Scientist: The target is a pentapeptide repeat-containing protein from Azospirillum: MSESFRSPDGHQAAPAERRRPSDEALDAVLAAHRLWLESVGREGRQADLRHADLSGRSLWRANLRRARFDGCDLRGADLDHADASGANFDGACLEWASLWNARLGKARLCQADLRNANLDHADLSGANLSEADCTEASLWGARLHGADLRTATGLIGDQLANALGDPDTRLPDRREA

The starting design is a 73-residue minibinder: MSLEELEELSKMTDEEVKGKSIEELEKALEVAKYLLKKYPELDKIGLPNPGSPDAKGVSSWIWYLKKVLHEKQ

Here is the predicted structure of the unmutated complex.
């Protein structure tokens, strides 16, 4: 089964707008992705949800390891407990998304919009948050071991004080006064 | 508001919580923030959370209330 967000032929009119898969299409993408992971690439297809409109959708407990979400609209989406280790969210909009208790180890979140996202208890170990906008994001109990936050914006002491880090966590140079 | 009031709120449906006035929700938010700061261990105790199949700690209740307030404004 084709796991592309696009039709089995892979062609649609040039998108002027984001595409919003049906529930059935999204389920098919995730099922093929699971096969792709389990077969080490021999069966199924890596989830490719780049630039999709997944706003408000439930990805609760989904297996999203190494999935492609580049430029995806995930505003208000539910990714609680999802395993998105190694997934690519570069440029994705995750404003008001919930990633509570999600695994995001080594995920790419470069230039992601995380404003008001719930990242409480998320595992962001080794994640790359360069240029991410973390304004009002909640990080209570989040694991930031080895994460790269040097150019992330919107982080203040209260957000970071309740997160867990280590000497390899790369924090912004200074909070702006 | 007290811990009892937060527990009562946690038993409501998502629609019931969204039906509360902005003032009531702002008070609930401030109480939840106070409780988590004073008793961080409350984040290890799962409470029902409207709109979620998961029982979650107080930090996620704070997030949920902020979201509801945002949507009402």
């Amino acid at each position: 089964m084709s796991e592309s967000f696009r039709s089995p032929d892979g062609h649609q009119a040039a998108p002027a707008e984001r595409r919003r898969p049906s529930d059935e299409a999204l389920d098919a993408v995730l099922a093929a992705h699971r096969l792709w992971l389990e077969s080490v690439g021999r069966e199924g297809r890596q989830a490719d949800l780049r630039h999709a409109d997944l706003s408000g959708r439930s990805l609760w407990r989904a297996n999203l390891r190494r999935a492609r979400f580049d430029g995806c609209d995930l505003r208000g989406a539910d990714l609680d407990h999802a395993d998105a280790s190694g997934a690519n969210f570069d440029g994705a909009c995750l404003e008001w998304a919930s990633l509570w208790n999600a695994r995001l180890g080594k995920a790419r979140l470069c230039q992601a919009d995380l404003r008001n996202a719930n990242l409480d208890h998320a595992d962001l170990s080794g994640a790359n948050l360069s240029e991410a906008d973390c304004t009002e994001a909640s990080l209570w109990g989040a694991r930031l071991h080895g994460a790269d936050l040097r150019t992330a914006t919107g982080l203040i002491g209260d957000q970071l004080a309740n997160a867990l880090g280590d000497p390899d966590t790369r924090l912004p140079d200074r909070r702006e006064a | 508001m007290s811990l009892e009031e937060l527990e009562e709120l946690s038993k409501m449906t998502d629609e019931e919580v969204k039906g509360k006035s902005i003032e009531e929700l702002e008070k609930a938010l401030e109480v939840a923030k106070y409780l988590l700061k004073k008793y961080p261990e409350l984040d290890k105790i799962g409470l029902p959370n409207p709109g979620s199949p998961d029982a979650k700690g107080v930090s996620s209740w704070i997030w949920y209330l902020k979201k509801v307030l945002h949507e009402k404004q």

How does it sit?

Colleague: The structures and binding outcomes here are all computed, not measured. The binder lies across target loops rich in tryptophan. On its fifth helix, W63, K66, K67 and H70 gather around target W96, while S59 and S60 make hydrogen bonds. Binder loop residues P53, D54 and K56 cover target W60 and W100, and binder L36 and D43 rest against target W140.

Scientist: D43, in the binder's fourth helix, also hydrogen-bonds to target H121. What is the expected effect of D43→E?

Colleague: It is expected to enhance binding, so this variant becomes the parent for further mutations. E43 keeps both contacts and also packs against H121. The extra methylene probably gives a more comfortable reach.

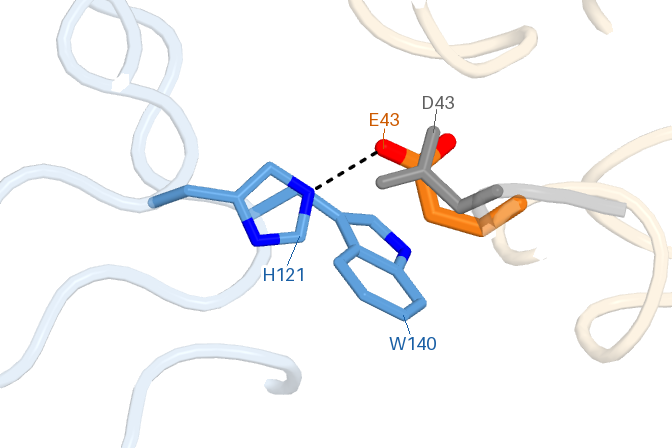
D43→E beside target H121 and W140, with the old side chain gray, the new one orange and target residues blue. Throughout, dashed lines are the polar contacts of just the one model drawn; the text follows the consensus of the predictions, so the two can differ.

Scientist: E43 now touches target H121 and W140. Is the E43→K variant going to bind worse?

Colleague: Yes, worse in the prediction. Lysine stays against W140 and hydrogen-bonds to target N162, but leaves H121, and binder D54 loses its hydrogen bond to target W60. An acid seems the better partner for the histidine.

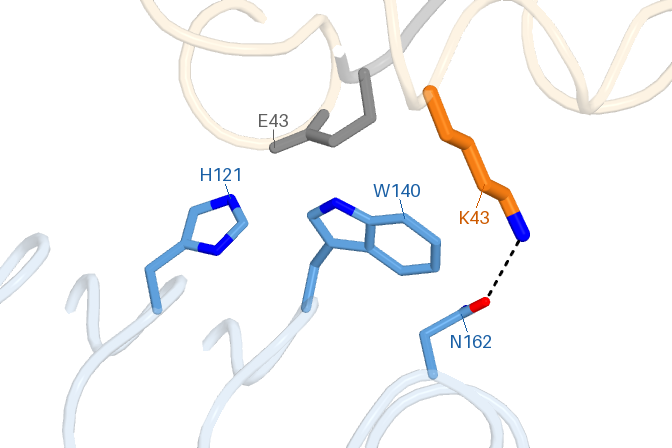
E43→K with target H121, W140 and N162.

Scientist: In the parent, binder S60 hydrogen-bonds to target N118 and D120. Would you sort S60→K as stronger, weaker or unchanged?

Colleague: A weaker binder, as modelled. Lysine trades those bonds for a salt bridge to target D80, a hydrogen bond to S98 and packing on W100. Binder D54 also loses contacts with target W60 and W100. The long side chain may unsettle a polar spot that serine fits.

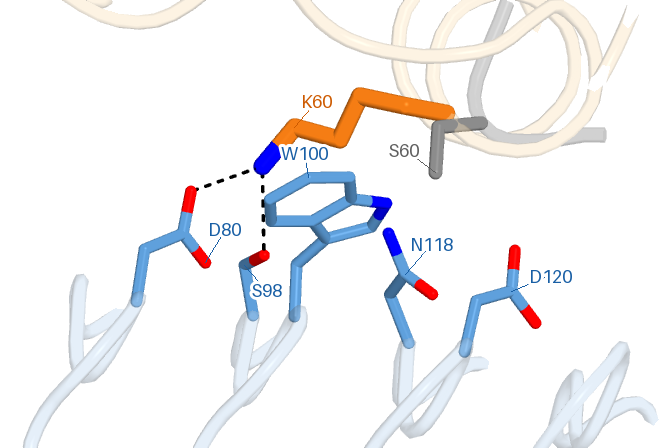
S60→K with target D80, S98, W100, N118 and D120.

Scientist: Binder W63 lies against target W96, S98 and N118 and hydrogen-bonds to the backbone of N116. Is binding better with W63→N?

Colleague: No, it is predicted to be far worse. The variant cannot be placed reliably, so its contacts are unknown. Asparagine presumably cannot replace the broad indole ring.

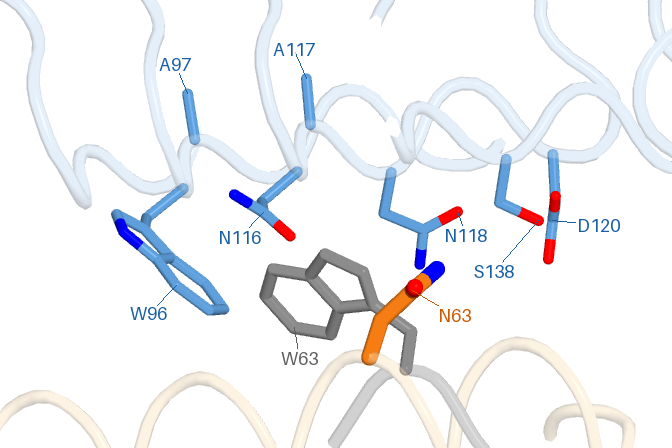
W63→N with target W96, N116, N118 and their neighbors.

Scientist: L36, in the binder's third helix, leans on target W140. What should I expect from L36→P?

Colleague: Essentially no effect on predicted binding, and the parent keeps leucine. Proline makes no lasting target contact, and the hydrogen bonds from binder E43 to target H121 and binder D54 to target W60 disappear. The contacts don't explain why those losses are tolerated.

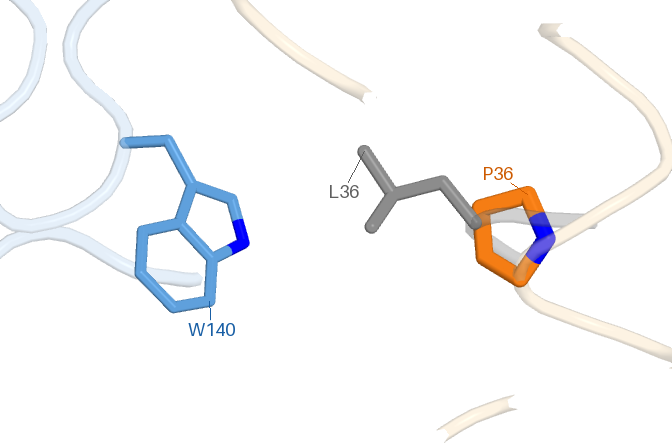
L36→P with target W140.

Scientist: Back to binder E43, against target H121 and W140. Will E43→R bind worse?

Colleague: Yes, the prediction is worse. Arginine touches target W140 and N162 but, like lysine, abandons H121. That suggests a long, positive side chain suits this position poorly.

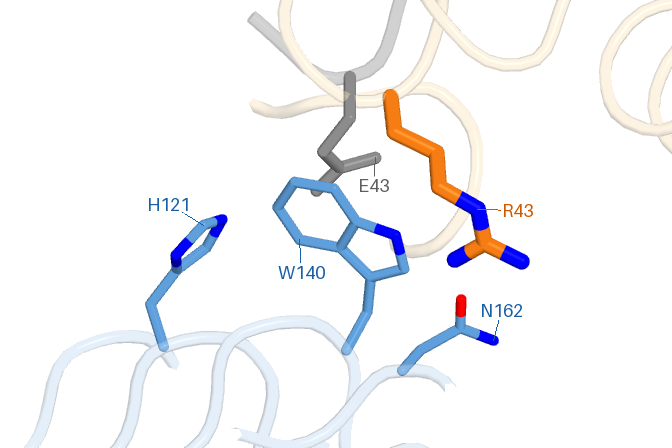
E43→R with target H121, W140 and N162.

Scientist: K56, in the binder's loop, forms a salt bridge with target D80 and lies against W100. Is K56→W stronger, weaker or no change?

Colleague: About no change in computed binding, so lysine stays. Tryptophan loses the salt bridge but still meets W100. Contact between the two aromatic rings may make up the difference.

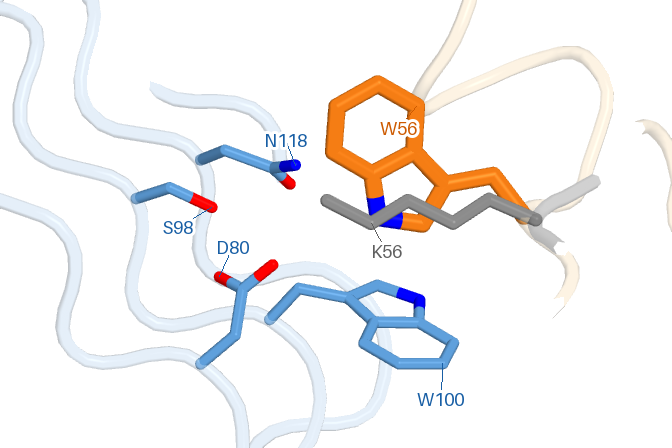
K56→W with target D80, S98, W100 and N118.

Scientist: Its loop neighbor A55 only grazes target W100. Does the design bind better with A55→S?

Colleague: Yes, better by prediction, and this becomes the parent. Serine also just brushes W100, so the contacts don't account for the gain. Its hydroxyl might favor a useful loop shape.

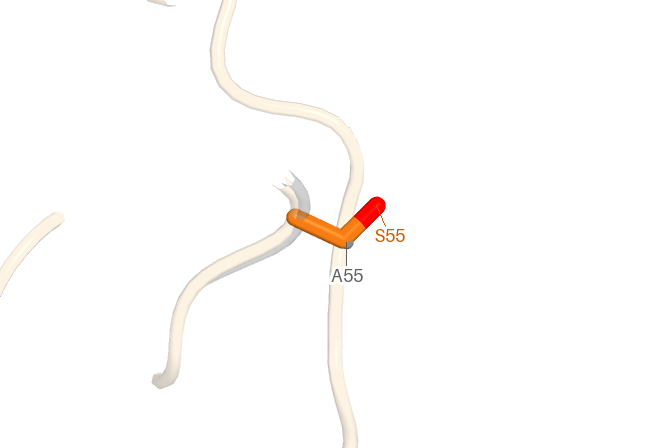
A55→S, with no target residue close enough to draw.

Scientist: In this parent, E43 still touches target H121 and W140, and sits near the negative charge of target D120. What effect is expected from E43→K here?

Colleague: It is expected to diminish binding greatly. Lysine keeps only W140, and binder D54 again loses its hydrogen bond to target W60. Any relief of charge repulsion apparently fails to cover the loss of glutamate's fit.

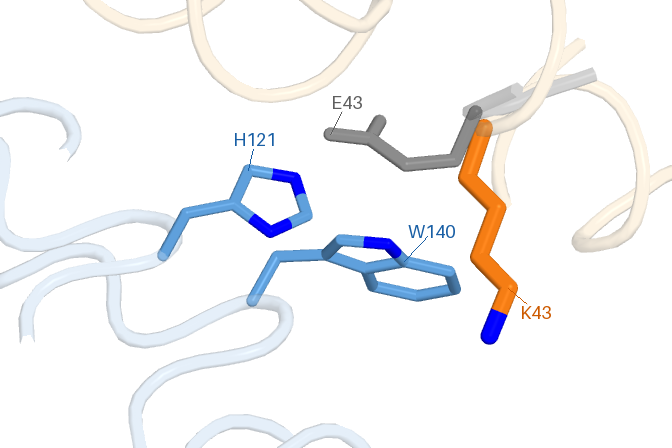
E43→K with target H121 and W140.

Scientist: Binder loop residue D54 hydrogen-bonds to target W60 and H81, touches W100 and lies near another acid, D80. Is D54→Y going to bind worse?

Colleague: Yes, worse as modelled. Tyrosine packs against all of those residues but loses the hydrogen bonds, and binder P53 comes off target W60. Bulk seems a poor substitute for a compact hydrogen-bond acceptor here.

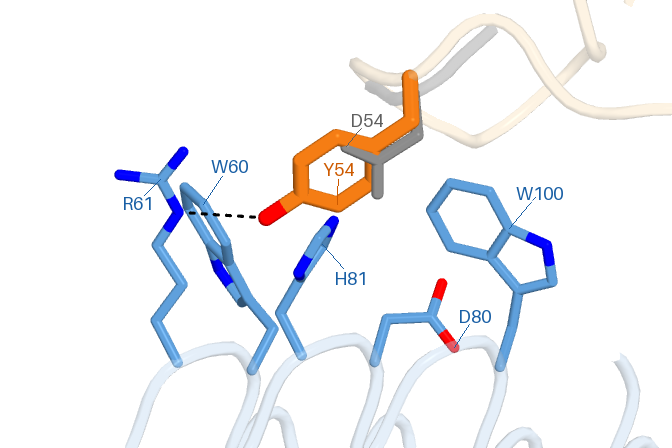
D54→Y with target W60, R61, D80, H81 and W100.

Scientist: Binder W63 still rests on target W96, S98 and N118, bonded to the N116 backbone. Where does W63→K fall: stronger, weaker or unchanged?

Colleague: Far weaker in the prediction, with no dependable placement on the target. Lysine is long, but probably lacks the flat, rigid surface this patch needs.

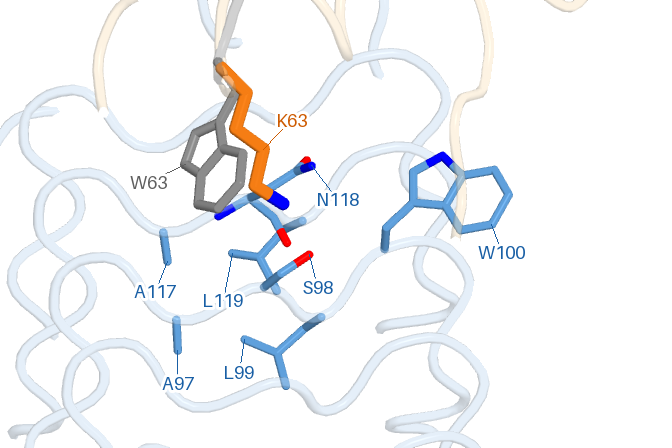
W63→K laid onto the parent's pose, with target residues including S98, W100 and N118.

Scientist: What about a hydrophobic replacement for that ring against target W96, S98 and N118? Does W63→L bind better?

Colleague: No, computed binding is far worse, and the binding position is again uncertain. Hydrophobicity alone appears insufficient. Asparagine, lysine and leucine all lack tryptophan's combination of a wide aromatic face and a hydrogen-bond donor.

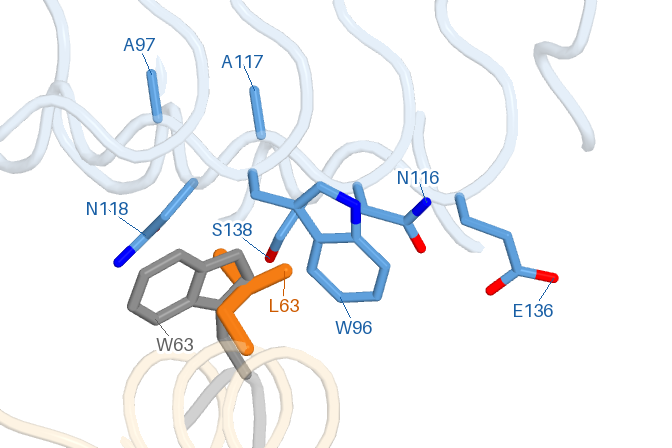
W63→L with target W96, N116, N118 and nearby residues.

Scientist: Binder N49 sits in a loop without any consistent target contact. What is N49→M expected to do?

Colleague: It is expected to enhance binding, and it joins the parent. Methionine has no consistent target contact either, and binder E43 stops packing against target H121. The contacts leave the gain unexplained, though an effect on the binder's own loop is possible.

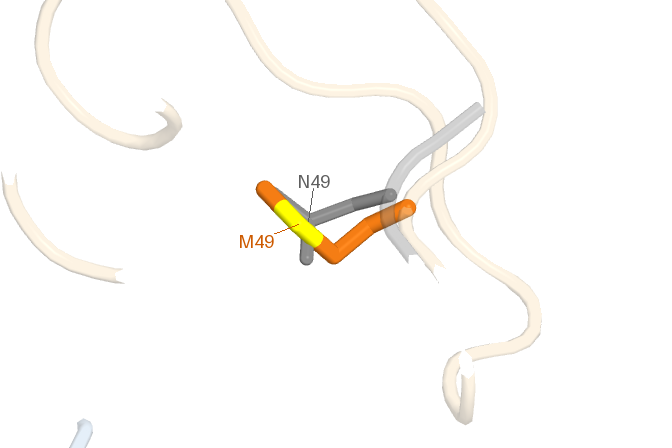
N49→M, with no target residue near enough to show.

Scientist: S59, on the binder's fifth helix, hydrogen-bonds to target D120 and S138 and touches W140. Will S59→H bind worse?

Colleague: Yes, it is predicted to be worse. Histidine keeps W140 and hydrogen-bonds to target N162, but gives up D120 and S138. Its ring is probably too large to reproduce the small hydroxyl's geometry.

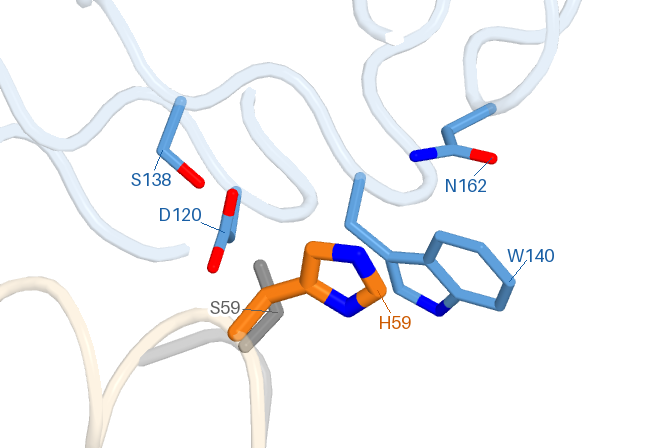
S59→H with target D120, S138, W140 and N162.

Scientist: Binder K56 still pairs with target D80 and lies along W100. Is K56→V stronger, weaker or the same?

Colleague: A far weaker binder, by prediction. Valine touches W100 but loses the salt bridge. Tryptophan lost it too at little cost, though in an earlier parent, so charge is unlikely to be the whole reason. Short, branched valine may offer too little surface to compensate.

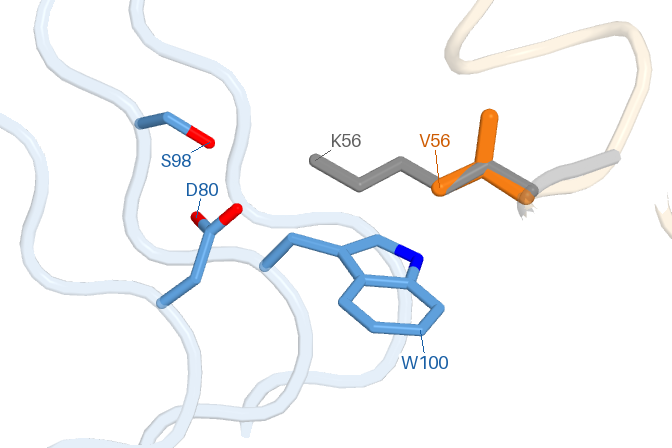
K56→V with target D80, S98 and W100.

Scientist: Which design comes out best overall?

Colleague: The one carrying D43→E + A55→S + N49→M. It is predicted to bind far better than the start, with a confidently modelled interface. Its sequence is: MSLEELEELSKMTDEEVKGKSIEELEKALEVAKYLLKKYPELEKIGLPMPGSPDSKGVSSWIWYLKKVLHEKQ

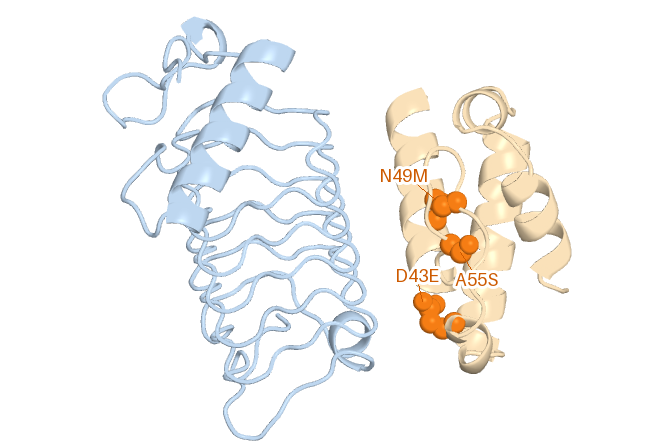
The whole final complex, with the target pale blue, the binder pale orange and the side chains from D43→E + A55→S + N49→M as orange spheres.

Scientist: So what does this target want from a binder?

Colleague: The predictions favor a helix anchored by tryptophan at binder position 63, against target W96, S98 and N118. Binder K66, K67 and H70 also cover W96, and K66 pairs with target E136, though none of these was varied. At binder positions 59 and 60, small serines are favored, bonding to target D120 and its neighbors.

In the binder's loop, the predictions prefer aspartate at 54, bonded to target H81, and a long or broad side chain at 56, either lysine or tryptophan, against target W100. Binder position 43 does best with glutamate beside target W140, although its H121 contacts do not persist in the final model. Binder S55 and M49 help for reasons the contacts don't reveal.

The predictions argue against replacing binder W63, putting bulky residues at 54, 59 or 60, using valine at 56, or placing a positive charge at 43. A nearby target acid is not enough reason to add a lysine, and a new contact may be worth less than those it displaces.